The nanobody in this study covered a patch of the archaeal cell division protein SepF where helices lie beside strands and a loop. The helices and strands offered hydrophobic side chains along with a lysine and an arginine, and the loop carried two acidic residues.

Target sequence: MEKQQEKTIYLKAYPIRSYDDVKRIKDDVSSGNIVIIRFTPLVKKSLDELSKSVDELYKFVMALGGDIARLGEDRIVITPPGIKIYRESGLKY

Starting nanobody: QVQLVETGGGLVQPGGSLRLSCTASGFNVADNIMTWYRQAPGKQRELVAVIAGSEAITNYTDSVRGRFTISRDNTKNMVYLQMNSLKPEDTAVYYCNVILNPSWGQGTQVTVSS

Backbone model:
Amino acid sequence: MEKQQEKTIYLKAYPIRSYDDVKRIKDDVSSGNIVIIRFTPLVKKSLDELSKSVDELYKFVMALGGDIARLGEDRIVITPPGIKIYRESGLKY
Amino acid sequence: QVQLVETGGGLVQPGGSLRLSCTASGFNVADNIMTWYRQAPGKQRELVAVIAGSEAITNYTDSVRGRFTISRDNTKNMVYLQMNSLKPEDTAVYYCNVILNPSWGQGTQVTVSS
Repeated sequence: MEKQQEKTIYLKAYPIRSYDDVKRIKDDVSSGNIVIIRFTPLVKKSLDELSKSVDELYKFVMALGGDIARLGEDRIVITPPGIKIYRESGLKY
Repeated sequence: QVQLVETGGGLVQPGGSLRLSCTASGFNVADNIMTWYRQAPGKQRELVAVIAGSEAITNYTDSVRGRFTISRDNTKNMVYLQMNSLKPEDTAVYYCNVILNPSWGQGTQVTVSS
């Protein structure tokens, strides 16, 4: 046991290319990993898929108790419970 | 804090044009995925246009493609929506936003009517 077992926390970075990728993102975050998603391919592909994906990820993170924030020009970082994204000056996201 | 103020709406005849403006504060529009949404009476808010990243990549929903143009002025921290060949079905309150921001401004009313 131990303890533990053994849990490596990965930081995974990859593009989102379609709405179908949302399941992979949710699975990775639910497994305790930090995920950084580049949205540019989805922006180019379909606004409907972009809208659905963003809405679903936001709701997922709120329900999970994780955190989600913009990262630079076209990336989003998503964290599992217990890992918060630091915001300068104490601002709420 | 993030604030977005939409202006430029009004009453216009079918086939007319309007230019909407969005003044952003609390972040740089150049560094973010900027969006225009619209909400018609009795309908859900829908994403109609995006401009993203340093390359200013744009995309549109099919119902406005070829008629609407999203653009930005990074020095003024503003985003625009040029709306041409307006149709009655474009009637809505228009909102700009940065992706993932849960807060919405007041929007600007666009009414296309004879």

Residues are numbered sequentially along each chain, not by an antibody scheme. Structures and the effects of edits were inferred computationally, and none was measured. Each mutant was made from the parent sequence, meaning the best design up to that point.

At the start, the binder's CDR1 lay against target R70 and D74, and CDR2 reached target V43, K44, L47 and E73. In CDR3, L100 nestled among target V54, I68, A69, R70 and I76.

## Mutant 1

G53→V + I57→F + I99→R changed two CDR2 residues and one in CDR3. G53 had grazed target E73, I57 had rested on target K44, and I99 had touched target V54 and R70. Computed binding fell sharply, and the binder could not be placed reliably. An arginine beside target R70 may have been repelled, although the edits were not separated.

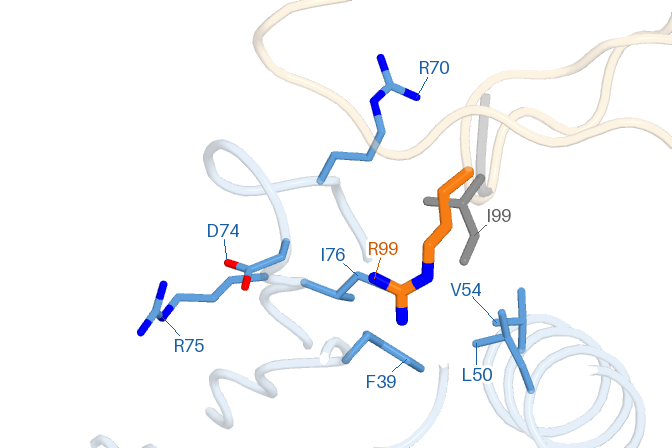
I99→R is overlaid on the starting pose near target V54 and R70, with the old side chain gray, the new one orange and target residues blue. These views use one predicted model apiece and draw its polar contacts as dashes; some don't hold up in repeat predictions, and the text doesn't count them.

## Mutant 2

A52→N replaced a CDR2 alanine that sat against target V43. The edit was predicted to be neutral and was not kept. The asparagine only brushed target T40, E73 and D74, suggesting that the alanine's contact had mattered little.

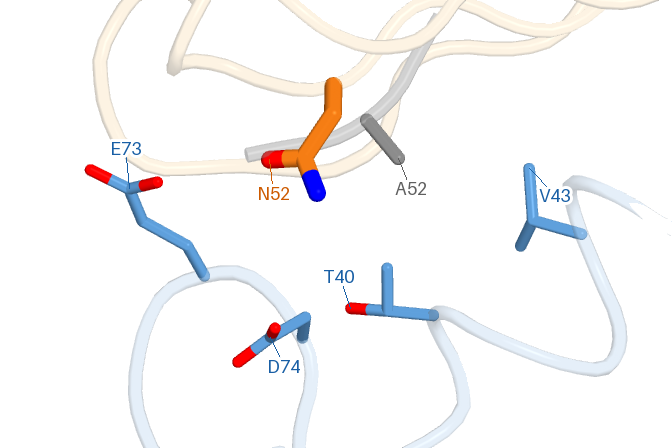
A52→N is shown with target T40, V43, E73 and D74.

## Mutant 3

I33→F altered a CDR1 residue that had leaned on target D74. This mutant was a better predicted binder and became the parent sequence. The ring reached target F39, T40, V43, E73 and D74, and the backbone of binder G53 gained a hydrogen bond to target E73, although binder I99 stopped packing against target R70. The broad aromatic side chain probably bridged the space between helix and loop.

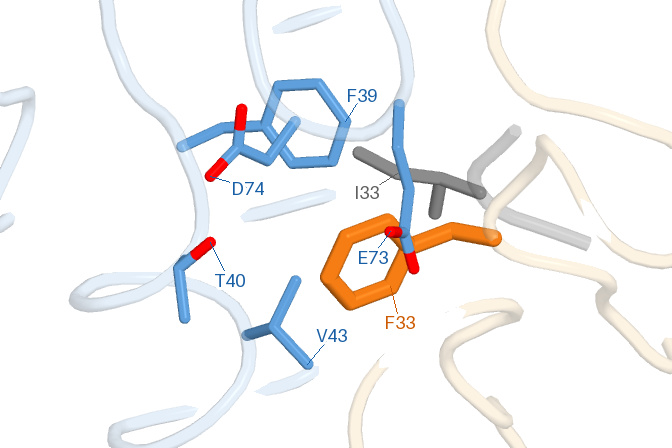
I33→F is shown among target F39, T40, V43, E73 and D74.

## Mutant 4

N32→W + N59→E + N101→S replaced an asparagine in each CDR. N32 had hydrogen-bonded to target R70, which N101 grazed, while N59 had bonded to the backbone of target V43 and K44 and touched target L47. The combination was computed to be unfavorable. W32 and E59 still lay against the target but made none of those hydrogen bonds, a plausible cost.

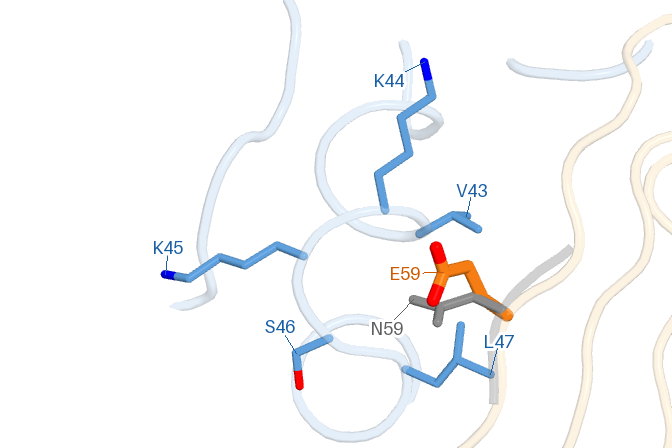
N59→E is shown beside target V43, K44 and L47.

## Mutant 5

In F27→Y + D31→Y + S54→R, the two CDR1 residues had scarcely met the target, whereas S54 in CDR2 had hydrogen-bonded to target E73. Computed binding went down. R54 formed a salt bridge with that glutamate, but the hydrogen bonds from binder positions 53 and 54 disappeared. The charge pair may have been a poor exchange for a close-fitting loop.

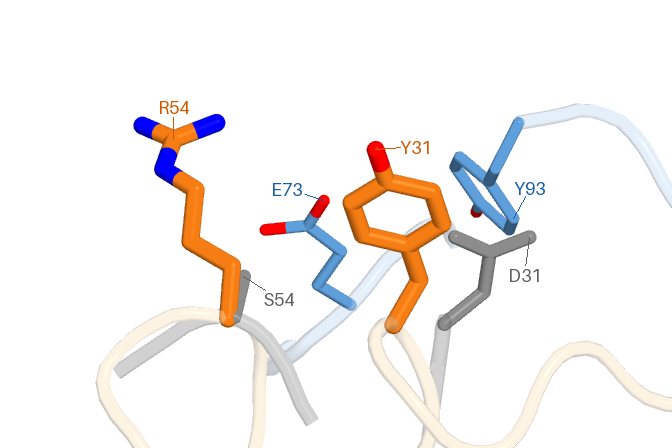
S54→R and D31→Y are shown with target E73 and Y93.

## Mutant 6

F33→V removed the ring that stretched from target F39 and V43 to the acidic loop. It was predicted to weaken binding. Valine reached only target F39, which suggested that position 33 needed size as well as hydrophobicity.

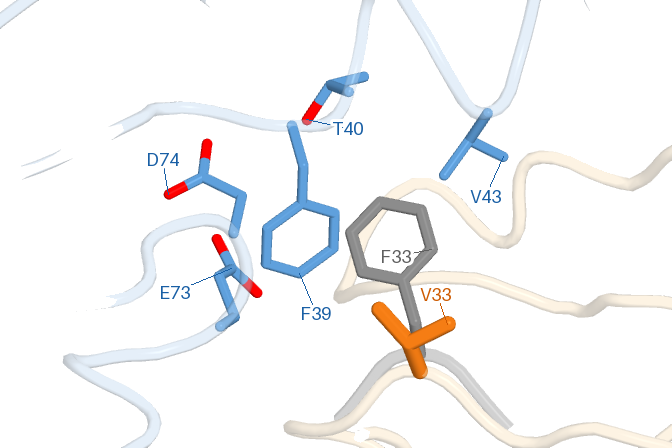
F33→V is shown near target F39, V43, E73 and D74.

## Mutant 7

S54→R + V98→W + L100→W enlarged the serine bonded to target E73, the valine on target R70 and the leucine between target V54 and the strands. The result was a poorer predicted binder. R54 made a salt bridge with target E73 and W100 reached target F39 and L57, but W98 found no stable partner, and binder I99 lost its backbone hydrogen bond to target R70. The tryptophans may have pushed CDR3 away from the strand.

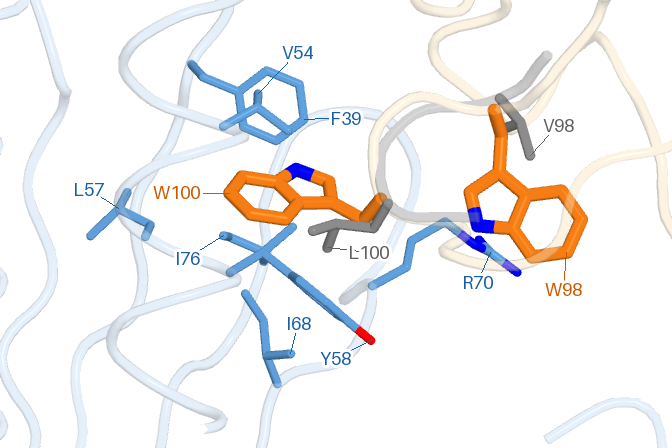
L100→W and V98→W are shown with target F39, V54, L57, I68, R70 and I76.

## Mutant 8

F33→Y + E55→D + I57→F changed the ring between the target's helix and loop, a CDR2 glutamate that skimmed target T40 and E73, and the isoleucine on target K44. Computed binding went up, and all three edits entered the parent sequence. Y33 held target F39, V43 and E73, D55 made no lasting contact, and F57 covered target V43 as well as K44. Fuller coverage of the helix may have helped, but no edit could be credited alone.

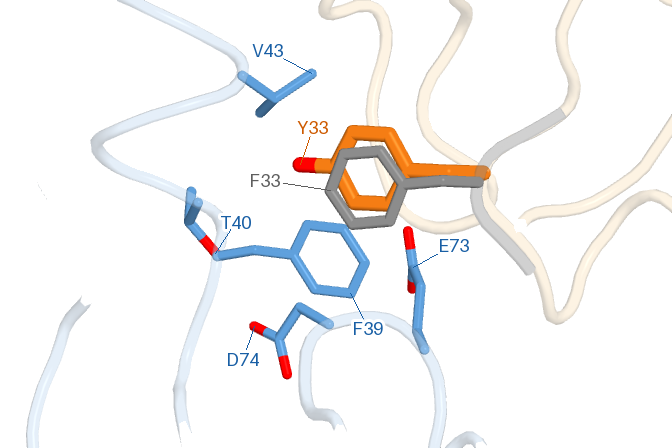
F33→Y is shown among target F39, T40, V43, E73 and D74.

## Mutant 9

Y33→F + N59→E + N101→S altered the tyrosine on target F39, V43 and E73, the asparagine bonded to the target's helix backbone, and a residue with no regular contact. Together they were predicted to be deleterious. F33 kept the ring's contacts and added target D74, while E59 lost the hydrogen bonds. Glutamate cannot donate to backbone carbonyls as asparagine can, though its share of the loss was uncertain.

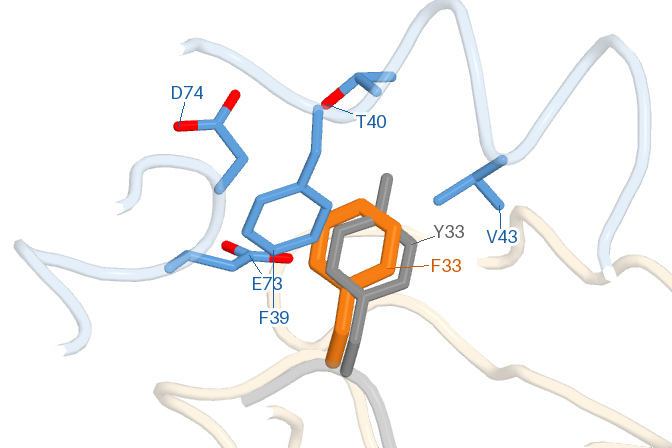
Y33→F is shown with target F39, V43, E73 and D74.

## Mutant 10

F57→L exchanged the ring lying over target V43 and K44 for a smaller aliphatic group. Computed binding was about the same, and F57 was retained. Leucine touched only target K44, while binder Y33 gained a hydrogen bond to target T40. A ring at position 57 therefore seemed dispensable.

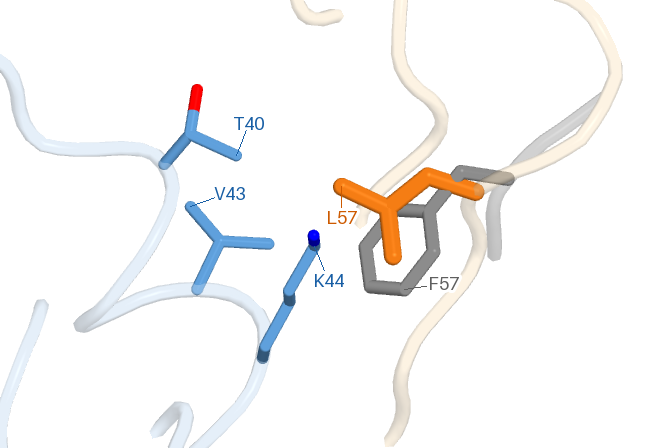
F57→L is shown beside target T40, V43 and K44.

## Mutant 11

Y33→I put the original residue back in place of the tyrosine on target F39, V43 and E73. The reversion was computed to be unfavorable. Isoleucine still met target F39 and E73 but missed V43, consistent with a need for the ring's breadth.

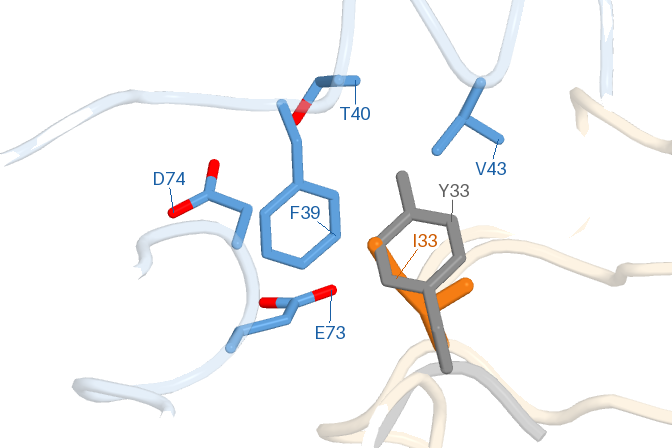
Y33→I is shown near target F39, V43 and E73.

## Mutant 12

Y33→H + I99→N + L100→P changed the same tyrosine and two CDR3 residues. I99 had touched target F39 and V54 and bonded through its backbone to target R70, and L100 had lain between helix and strands. The set was predicted to be strongly deleterious, and no dependable pose emerged. A polar residue and a backbone-constraining proline probably disrupted the hydrophobic tip of CDR3.

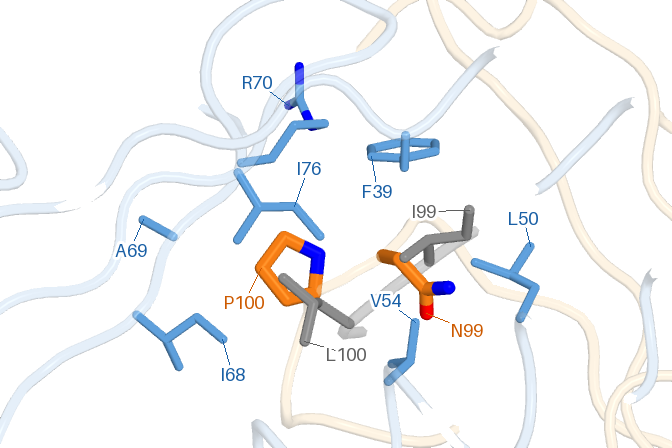
L100→P and I99→N are shown with target F39, V54, I68, R70 and I76.

## Mutant 13

D31→N + F57→T + N59→E replaced an aspartate that brushed target E73, along with the ring and the amide that engaged target V43 and K44. The changes were predicted to be neutral and were not carried forward. T57 had no consistent contact, and E59 touched only target V43. The contacts did not explain this tolerance, but the hydrogen bonds of N59 were evidently not always required.

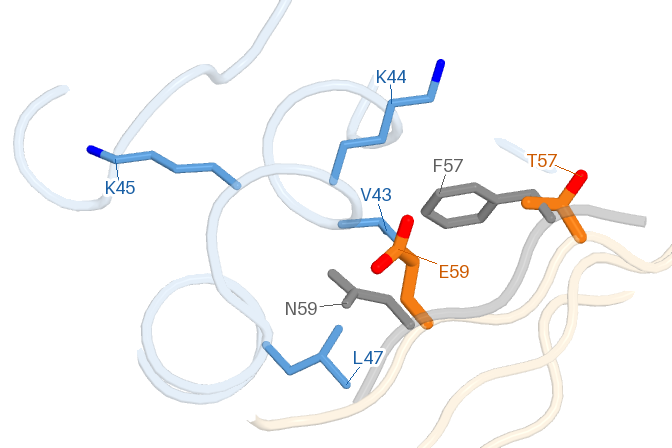
N59→E and F57→T are shown beside target V43, K44 and L47.

## Mutant 14

Y33→N placed a small amide where the ring had met target F39, V43 and E73. Computed binding dropped steeply. N33 hydrogen-bonded to the backbone of target E73 but left both hydrophobic residues. That bond and a new salt bridge from binder D55 to target K44 apparently could not replace the nonpolar packing.

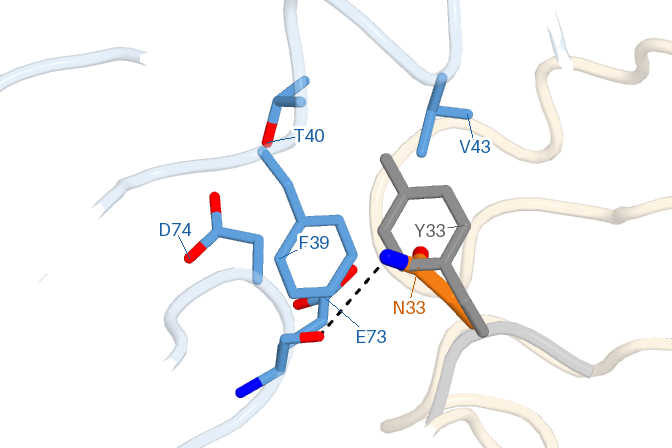
Y33→N is shown among target F39, V43, E73 and D74.

## Mutant 15

Y33→L + I99→S + L100→P altered the tyrosine on target F39 and V43 and the CDR3 pair on target V54 and R70. This was a far poorer predicted binder, whose position on the target remained unresolved. As in mutant 12, loss of the hydrophobic CDR3 tip was a likely cause, perhaps compounded by removal of the ring.

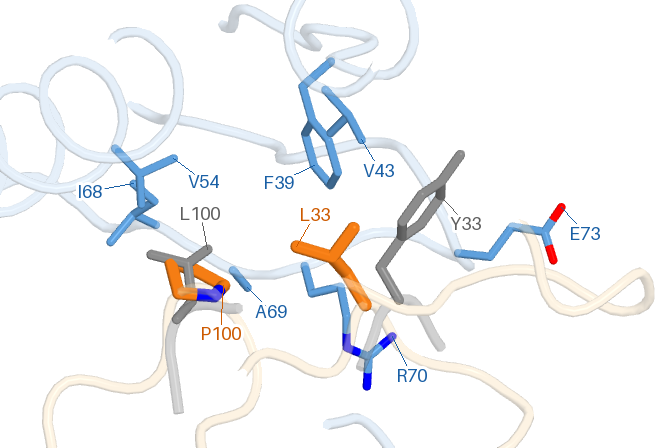
L100→P and Y33→L are shown with target F39, V43, V54, I68 and R70.

## Mutant 16

Y33→W + V50→P + S54→E changed the tyrosine spanning helix and loop, a CDR2 valine on target V43 and L47, and the serine bonded to target E73. The edits were predicted to weaken binding greatly. W33 preserved the ring's contacts, but P50 lost target V43, and E54 brought a negative charge close to target E73. Repulsion and a proline-distorted binder strand were both plausible reasons.

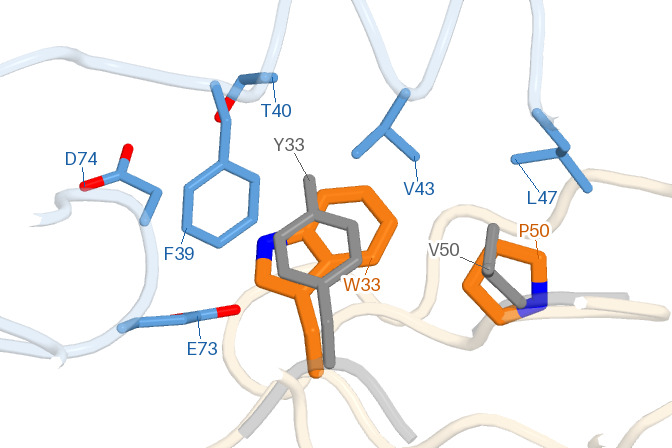
Y33→W and V50→P are shown with target F39, V43, L47 and E73.

## Mutant 17

Before N32→R + Y33→I + V50→I, N32 had lightly touched target R70 and E73, Y33 had covered target F39, V43 and E73, and V50 had met target V43 and L47. The combination was computed to be highly unfavorable. I50 kept the valine's contacts, I33 again missed target V43, and R32 lay against target R70. Repulsion between the arginines probably added to the cost of Y33→I.

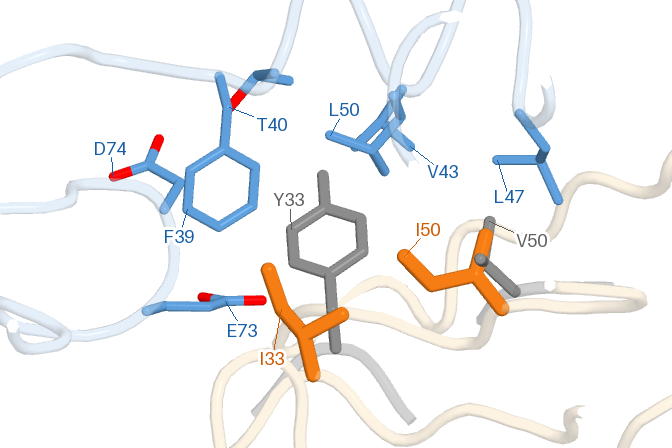
Y33→I and V50→I are shown near target F39, V43, L47 and E73.

## Mutant 18

G53→S + N59→T + N101→Q replaced the glycine bonded to target E73, the asparagine bonded to the target's helix, and a largely unengaged CDR3 residue. Computed binding declined. S53 made its own hydrogen bond to target E73, but binder S54 lost its bonds there, and T59 merely rested on target V43 and L47. The CDR2 turn may have fitted better with glycine.

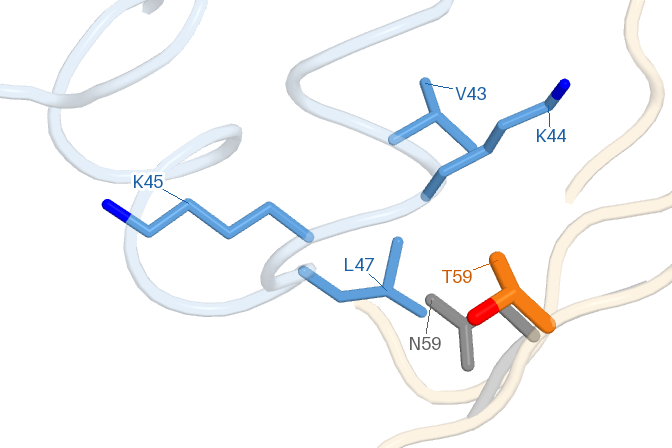
N59→T is shown beside target V43, K44 and L47.

## Mutant 19

V98→Q lengthened a CDR3 side chain that lay against target R70. The edit was predicted to be neutral, leaving the parent sequence unchanged. Glutamine kept the contact and added a hydrogen bond to the arginine, a gain perhaps offset as binder I99 left target V54.

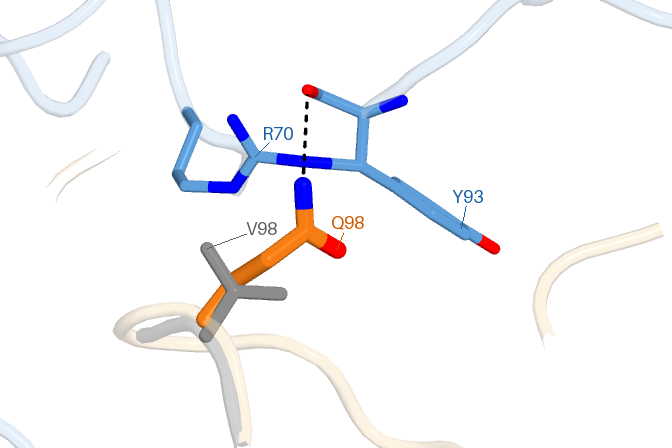
V98→Q is shown with target R70 and Y93.

## What the predictions favored

The best design was mutant 8, which differed from the start by I33→Y + E55→D + I57→F. It was a far better predicted binder than the starting nanobody, although its interface was modelled with only moderate confidence.

Final sequence: QVQLVETGGGLVQPGGSLRLSCTASGFNVADNYMTWYRQAPGKQRELVAVIAGSDAFTNYTDSVRGRFTISRDNTKNMVYLQMNSLKPEDTAVYYCNVILNPSWGQGTQVTVSS

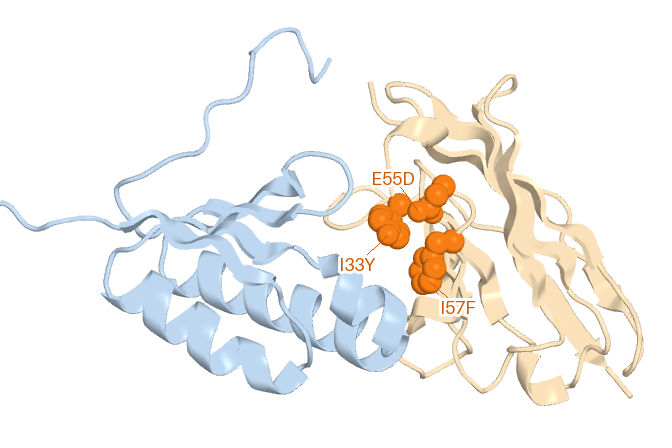
The final complex is shown with the target pale blue, the binder pale orange and the side chains that differ from the start as orange spheres.

The predictions most clearly favored phenylalanine or tyrosine at binder position 33, spanning target F39, V43 and E73. Isoleucine and valine did worse there, and asparagine much worse. Combined edits suggested, less directly, keeping aliphatic I99 and L100 against target V54 and the strands, V50 against the helix, and small, uncharged G53 and S54 beside target E73. Binder N59 offered hydrogen bonds to the helix backbone but was not always needed, and positions 52, 57 and 98 each tolerated a substitution made alone.

The predictions disfavored combinations that put proline at binder position 50 or 100, a polar or charged residue at 99, tryptophans at 98 and 100, arginine at 54, or a like charge beside target R70 or E73.